# Side-chain substitutions in a minibinder against KipR

The target was the HTH-type transcriptional regulator KipR from Burkholderiales, possibly a single domain of it: MQNVLEPALRELTQLSGESAAFYVREGHVRTCLVRVEGPQALRHHARMGEGLPLDKGSPGRVILAFSGEPGEIYEQIRQKGYHCSIGEREQGVATVSAPVFGMHWRLMGSVCISGPASRLPEARLEALARTVIAAANKLSYALAGNSATPAASPVRATQWHP

The starting minibinder had 81 residues: MSEEEREDKEEFLRSVKFFFLFMFQQFKNENKDEFSDEEFREAAEEMFRDMKEYIKEEDPDFDGEEELDEAFEEVFEEVMQ

The site on the target combined helical residues (including Phe66, Arg78 and Asn137), strand residues (including Pro99, Phe101 and Trp105) and loops, among them the C-terminal tail. No binder was made or assayed, so all structures and outcomes are predictions. Each design was built from, and compared with, the best one so far, called the baseline.

## Phe12 to Gly and Ala43 to Leu

Phe12, in the binder's first helix, lay against target Trp105, while Ala43, in the second, had no consistent partner. The modelled interface deteriorated. Gly12 lost the contact and Leu43 only grazed target Trp160. Glycine, which lacks a side chain and destabilizes helices, was a plausible cause.

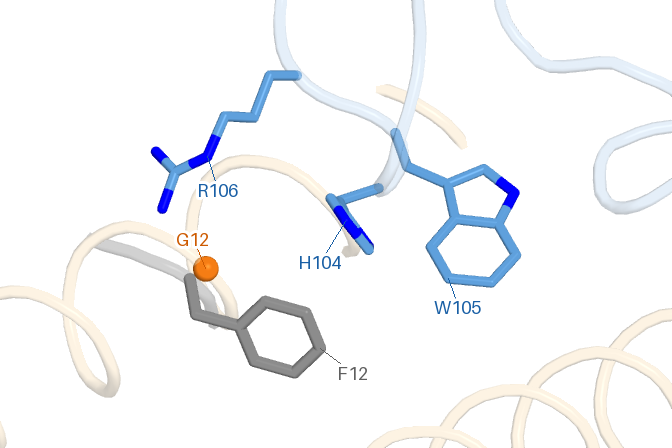
Binder Phe12 to Gly is shown near target His104, Trp105 and Arg106, with the old side chain gray, the new orange and target residues blue. Dashes in these pictures mark polar contacts in a single prediction; the text goes by what most predictions agree on, which may be fewer bonds.

## Leu21 to Asp and Asp50 to Ser

Leu21, in helix 1, rested on target Arg78; Asp50, in helix 2, made no lasting contact. This design was expected to be a weaker binder. Ser50 reached target Thr149, but Asp21 scarcely met Arg78 despite its opposite charge, suggesting that the arginine's aliphatic stem favored a nonpolar neighbor.

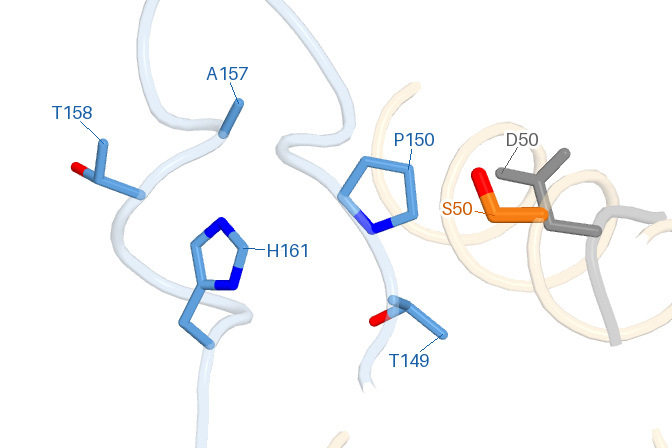
Asp50 to Ser is shown near target Thr149, Pro150 and Ala157.

## Phe27 to Tyr and Ile55 to Asp

Phe27, in helix 1, had no steady partner, and Ile55, in helix 2, touched target Trp105. The modelled interface deteriorated sharply. Tyr27 met target Gln159 and Trp160, and Asp55 hydrogen-bonded to target His104, but binder Tyr54 left Trp105. Placing a charge against that tryptophan may have outweighed the gains.

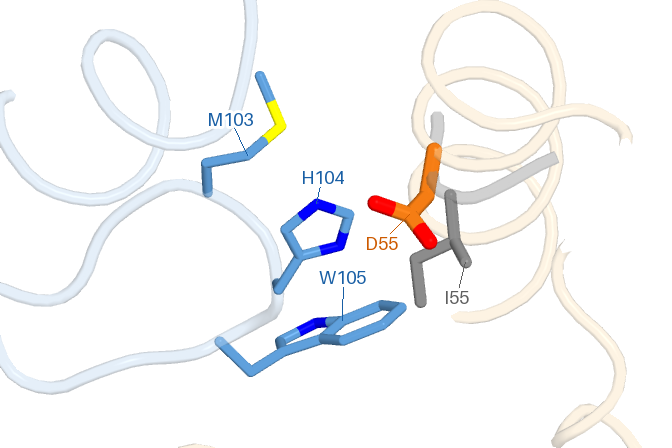
Ile55 to Asp is shown near target His104 and Trp105, with the old binder superposed on the new pose.

## Phe18 to Lys

Phe18, in helix 1, nestled among target Phe66, Ser67, Gly68 and Arg78. With lysine there, a much weaker binder was expected, and the complex could not be modelled reliably. The substitution probably removed an aromatic anchor while bringing positive charge close to Arg78.

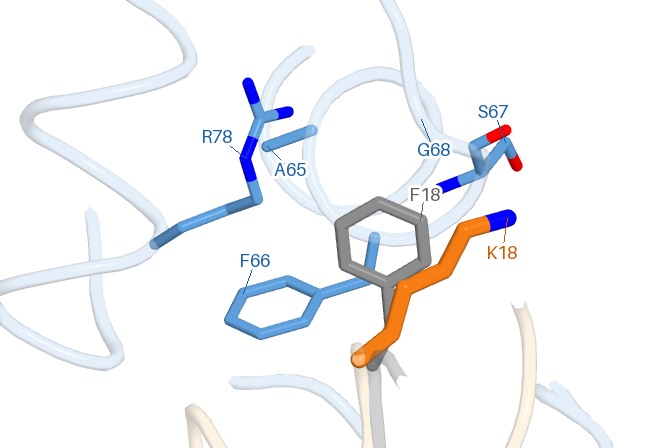
Phe18 to Lys is shown near target Phe66, Ser67, Gly68 and Arg78.

## Phe12 to Asn and Phe22 to Met

Within helix 1, Phe12 contacted target Trp105, and Phe22 occupied a pocket formed by target Phe66, Gly81, Pro99 and Phe101. The modelled interface deteriorated severely, leaving no dependable binding mode. Losing both rings likely removed too much hydrophobic contact, although their contributions could not be separated.

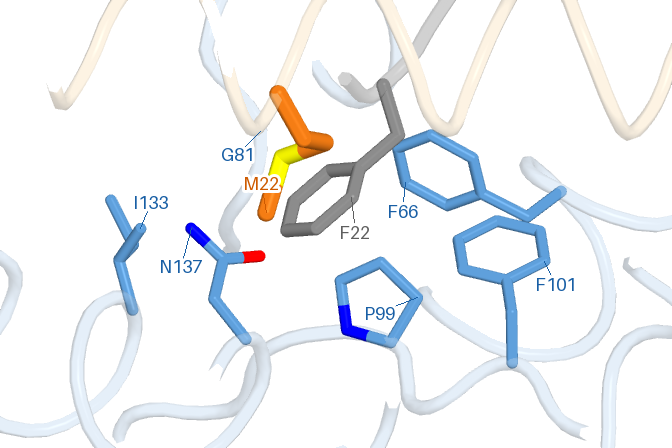
Phe22 to Met is shown near target Phe66, Pro99 and Phe101.

## Phe19 to Met and Met51 to Phe

Phe19, in helix 1, touched target Phe101, Trp105 and Trp160, and Met51, in helix 2, shared Trp105. The result was expected to be a far weaker binder. Both replacements still met Trp105, and Met19 kept Phe101 but lost Trp160. Such modest changes explained little, though the relocated ring may have fitted poorly.

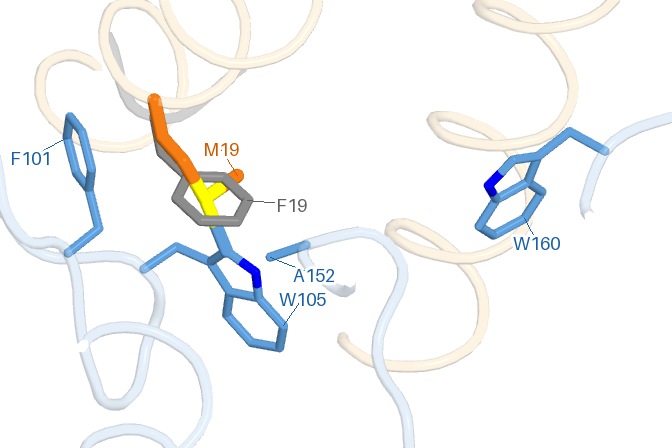
Phe19 to Met is shown near target Phe101, Trp105 and Trp160.

## Phe22 to Gln and Gln25 to Glu

Phe22 filled the pocket beside target Phe66, and Gln25, a turn further along, leaned on target Gln79. The modelled interface deteriorated greatly. Gln22 hydrogen-bonded to the backbone of target Gly81 but lost Phe66, while Glu25 only brushed Gln79. A polar amide was probably poor compensation for a ring in this largely nonpolar pocket.

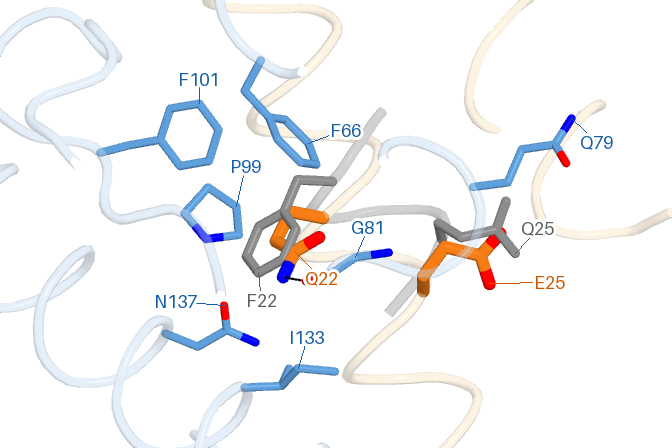
Phe22 to Gln and Gln25 to Glu are shown near target Phe66, Gln79, Gly81 and Phe101.

## Tyr54 to Arg

Tyr54, in helix 2, touched target His104 and Trp105 and hydrogen-bonded to the histidine. The modelled interface was essentially unchanged in quality, and the baseline stood. Arg54 kept Trp105 and bonded instead to the backbone of target Ala144, apparently an even trade for another long side chain with a polar tip.

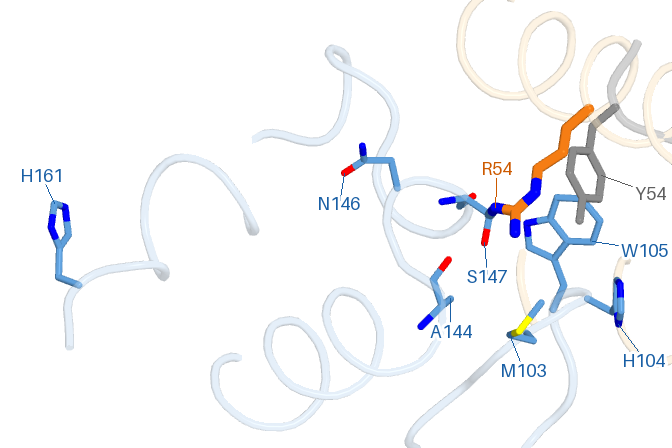
Tyr54 to Arg is shown near target His104, Trp105 and Ala144.

## Val16 to Met and Met23 to Val

In helix 1, Val16 sat against target Trp105, and Met23 skimmed target Asn137 and Trp160. Predicted binding stayed about level, so neither substitution was kept. Met16 touched Trp105 only lightly, and Val23 grazed target Ala151 and Ala152. New contacts elsewhere, including binder Asn29 with the backbone of target Gln79, may have offset any loss.

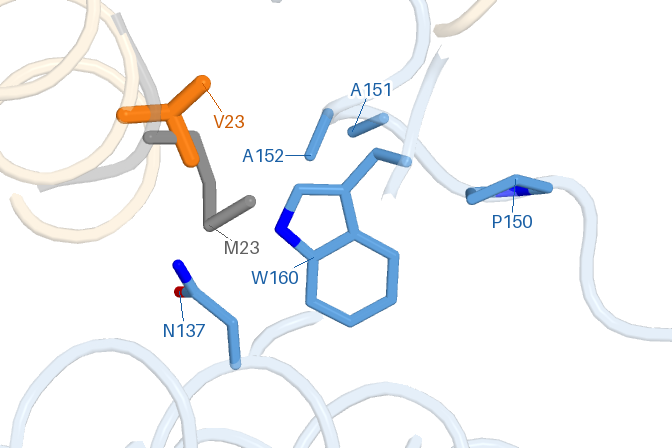
Met23 to Val is shown near target Asn137, Ala151, Ala152 and Trp160.

## Ser15 to Leu and Ile55 to Leu

Ser15, in helix 1, lightly touched target Trp105 and Arg106, while Ile55 met Trp105 from helix 2. This design was expected to be a much weaker binder. No reliable arrangement emerged; leucine may have been too bulky for position 15, but the change at 55 could also have contributed.

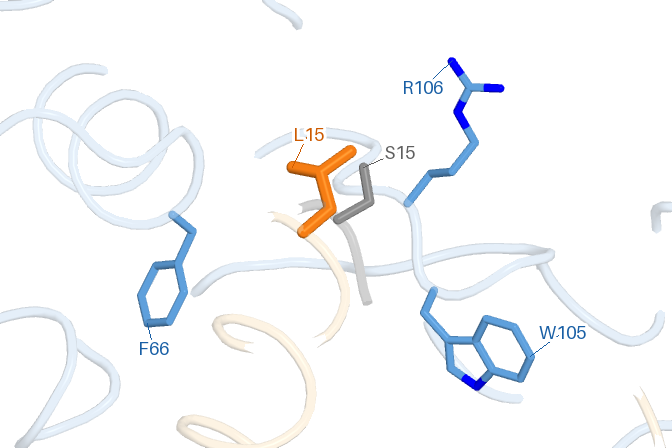
Ser15 to Leu is shown near target Phe66, Trp105 and Arg106.

## Phe18 to Lys and Phe35 to Lys

Phe18 lay between target Phe66 and Arg78, whereas Phe35, in a binder loop, had no regular partner. The modelled interface deteriorated drastically, and the binder's placement became uncertain. Lys18 alone had done the same and probably sufficed to explain this.

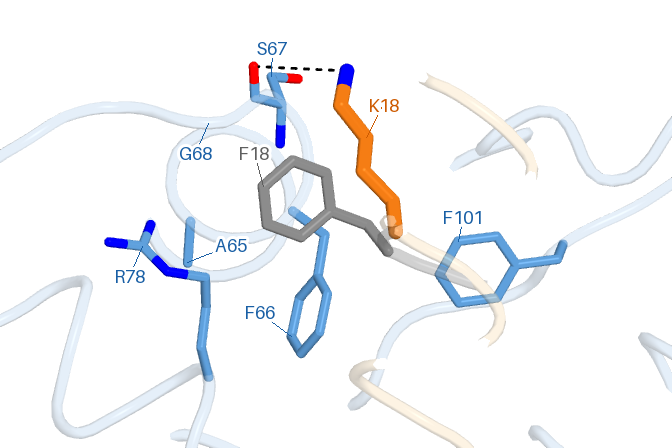
Phe18 to Lys is shown near target Phe66, Ser67 and Arg78.

## Phe19 to Tyr and Met51 to Val

Phe19 contacted target Phe101, Trp105 and Trp160, and Met51 also adjoined Trp105. The modelled interface improved, and this design became the baseline. Tyr19 kept Phe101 and Trp105 but not Trp160, and Val51 kept Trp105. As the binder resettled, its Asn29 hydrogen-bonded to the backbone of target Gln79, and its Glu78 formed a salt bridge with target Arg78. A ring at 19 beside a smaller residue at 51 may have allowed better seating, though neither substitution was tried alone.

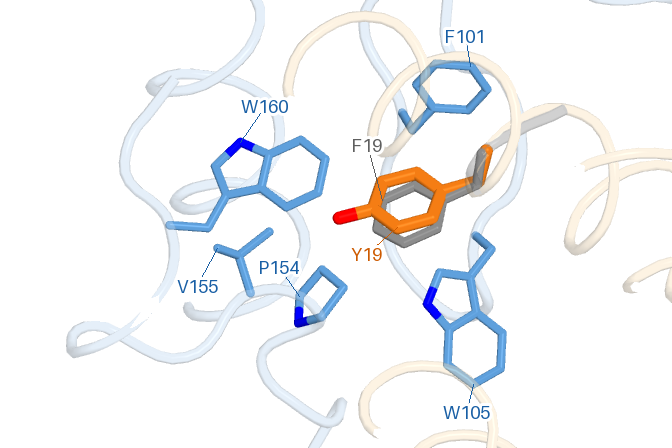
Phe19 to Tyr is shown near target Phe101, Trp105 and Trp160.

## Phe24 to His and Phe27 to Tyr

In helix 1 of the new baseline, Phe24 made no persistent target contact, and Phe27 rested on target Trp160. A weaker binder was expected from this pair. His24 remained unengaged, and Tyr27 moved to target Pro154. Binder Gln26 and Asn29 lost their hydrogen bonds to the backbone of target Lys80 and Gln79, which may account for the decline.

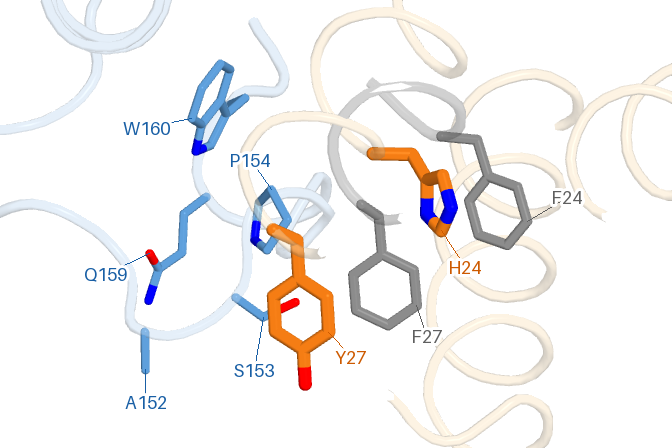
Phe27 to Tyr and Phe24 to His are shown with target Pro154, Gln159 and Trp160.

## Arg14 to Ala and Phe22 to Ile

Arg14, in helix 1, now only grazed target Ser67, while Phe22 still filled its pocket. The modelled interface deteriorated. Ala14 made only faint contacts, and Ile22 kept target Phe66 and Phe101 but lost Gly81 and Pro99, probably being too short. Binder Ser15 gained hydrogen bonds to the target backbone, but Leu21 slipped off target Arg78.

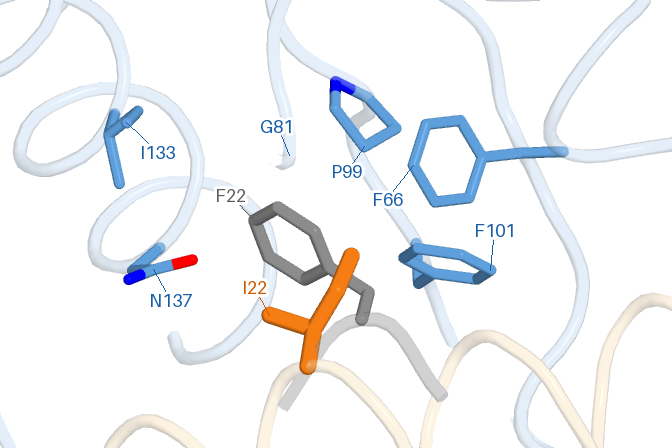
Phe22 to Ile is shown near target Phe66, Gly81, Pro99 and Phe101.

## Phe18 to Lys and Met23 to Tyr

Phe18 still lay among target Phe66, Ser67, Gly68 and Arg78, and Met23 now lacked a steady partner. The design was expected to be a far weaker binder. As in the earlier Lys18 designs, no trustworthy complex was obtained, so little could be inferred about Tyr23.

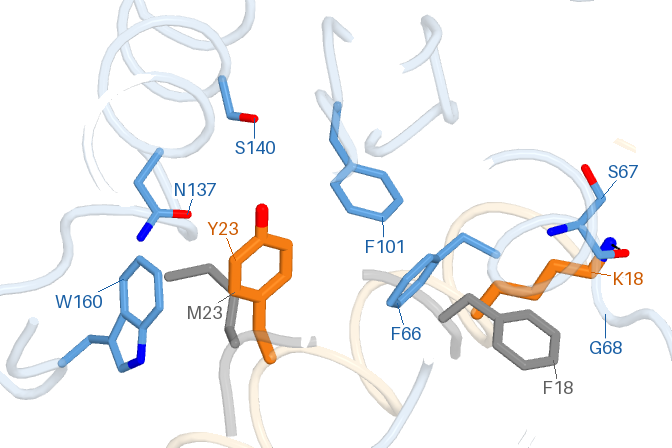
Phe18 to Lys and Met23 to Tyr are shown near target Phe66, Ser67, Asn137 and Trp160.

## Phe22 to Tyr

Phe22 was enclosed by target Phe66, Gly81, Pro99 and Phe101. With tyrosine, a stronger binder was expected, and the substitution joined the baseline. Tyr22 retained these contacts and added a hydrogen bond to target Asn137. Its hydroxyl apparently found a polar partner at the pocket's edge without displacing the ring.

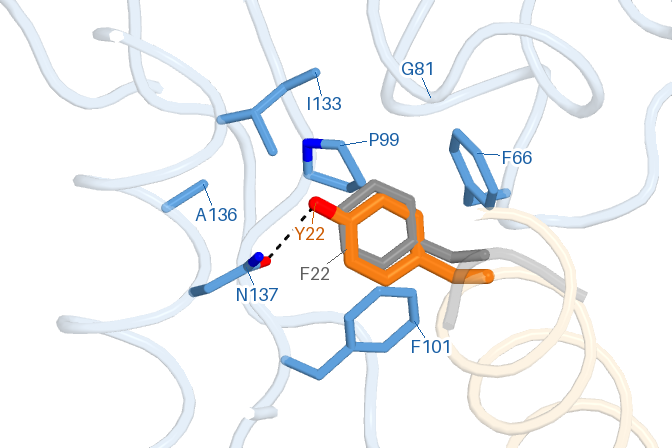
Phe22 to Tyr is shown near target Phe66, Phe101 and Asn137.

## Tyr22 to Phe and Phe35 to Met

Tyr22 filled the pocket and bonded to target Asn137, while Phe35 brushed target Val155 and Arg156. The modelled interface deteriorated. Phe22 kept the pocket but lost Asn137, and Met35 had no lasting contact. This was consistent with a useful hydroxyl at 22, although Met35 may have shared the cost.

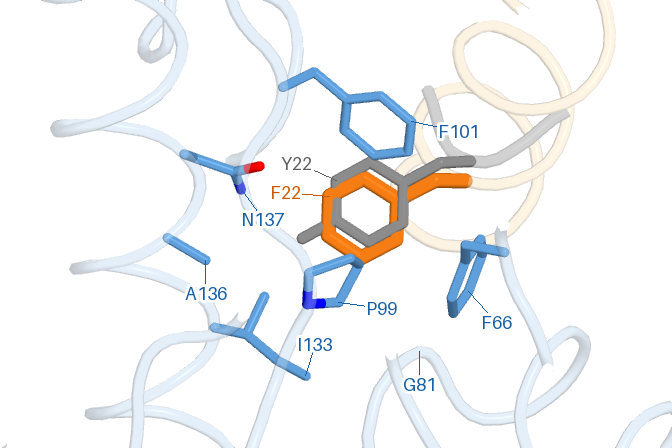
Tyr22 to Phe is shown near target Phe66, Phe101 and Asn137.

## Phe35 to Leu and Phe48 to Leu

Phe35 lightly touched target Val155 and Arg156, and Phe48, in helix 2, had no consistent target partner. These substitutions were expected to give a weaker binder. Neither leucine engaged the target steadily, and binder Ile55 lost target Trp105. The effect may have been indirect, through altered packing of the binder's own helices.

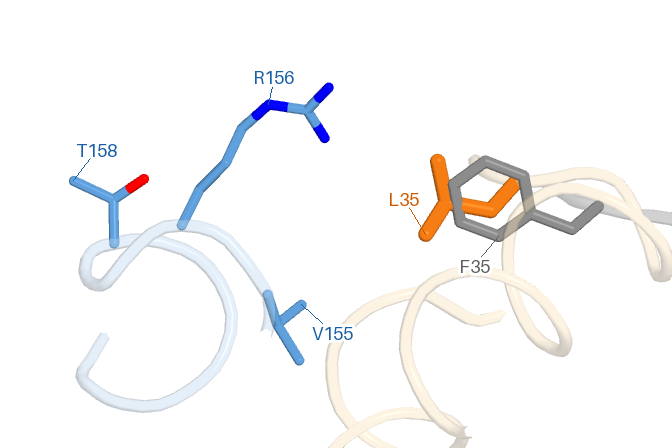
Phe35 to Leu is shown near target Val155, Arg156 and Thr158.

## What the predictions favor against KipR

The best design carried Phe19 to Tyr, Phe22 to Tyr and Met51 to Val. It had a confidently modelled interface and was expected to be a much stronger binder than the starting design.

Its sequence was: MSEEEREDKEEFLRSVKFYFLYMFQQFKNENKDEFSDEEFREAAEEMFRDVKEYIKEEDPDFDGEEELDEAFEEVFEEVMQ

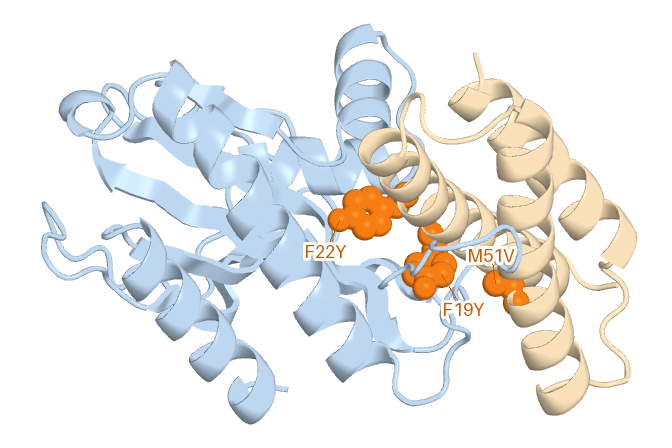
The final complex is shown with the target pale blue, the binder pale orange and the substituted side chains as orange spheres.

The predictions favored aromatic residues along one face of binder helix 1: Phe18 between target Phe66 and Arg78, Tyr19 against target Phe101 and Trp105, and Tyr22 in the pocket, bonded to target Asn137. Around target Trp105 they favored nonpolar surface from binder Phe12, Val16, Val51 and Ile55, with tyrosine or arginine at 54. Binder Leu21 covered target Arg78, and the amides of binder Gln26 and Asn29 bonded to the neighboring target backbone.

The clearest thing to avoid was lysine at binder position 18. Paired substitutions also argued, less directly, against losing the ring at 12, 19 or 22, aspartate at 21 or 55, added bulk at 15 or 51, and replacing phenylalanines away from the main interface. New hydrogen bonds appeared most useful when the existing hydrophobic contacts survived.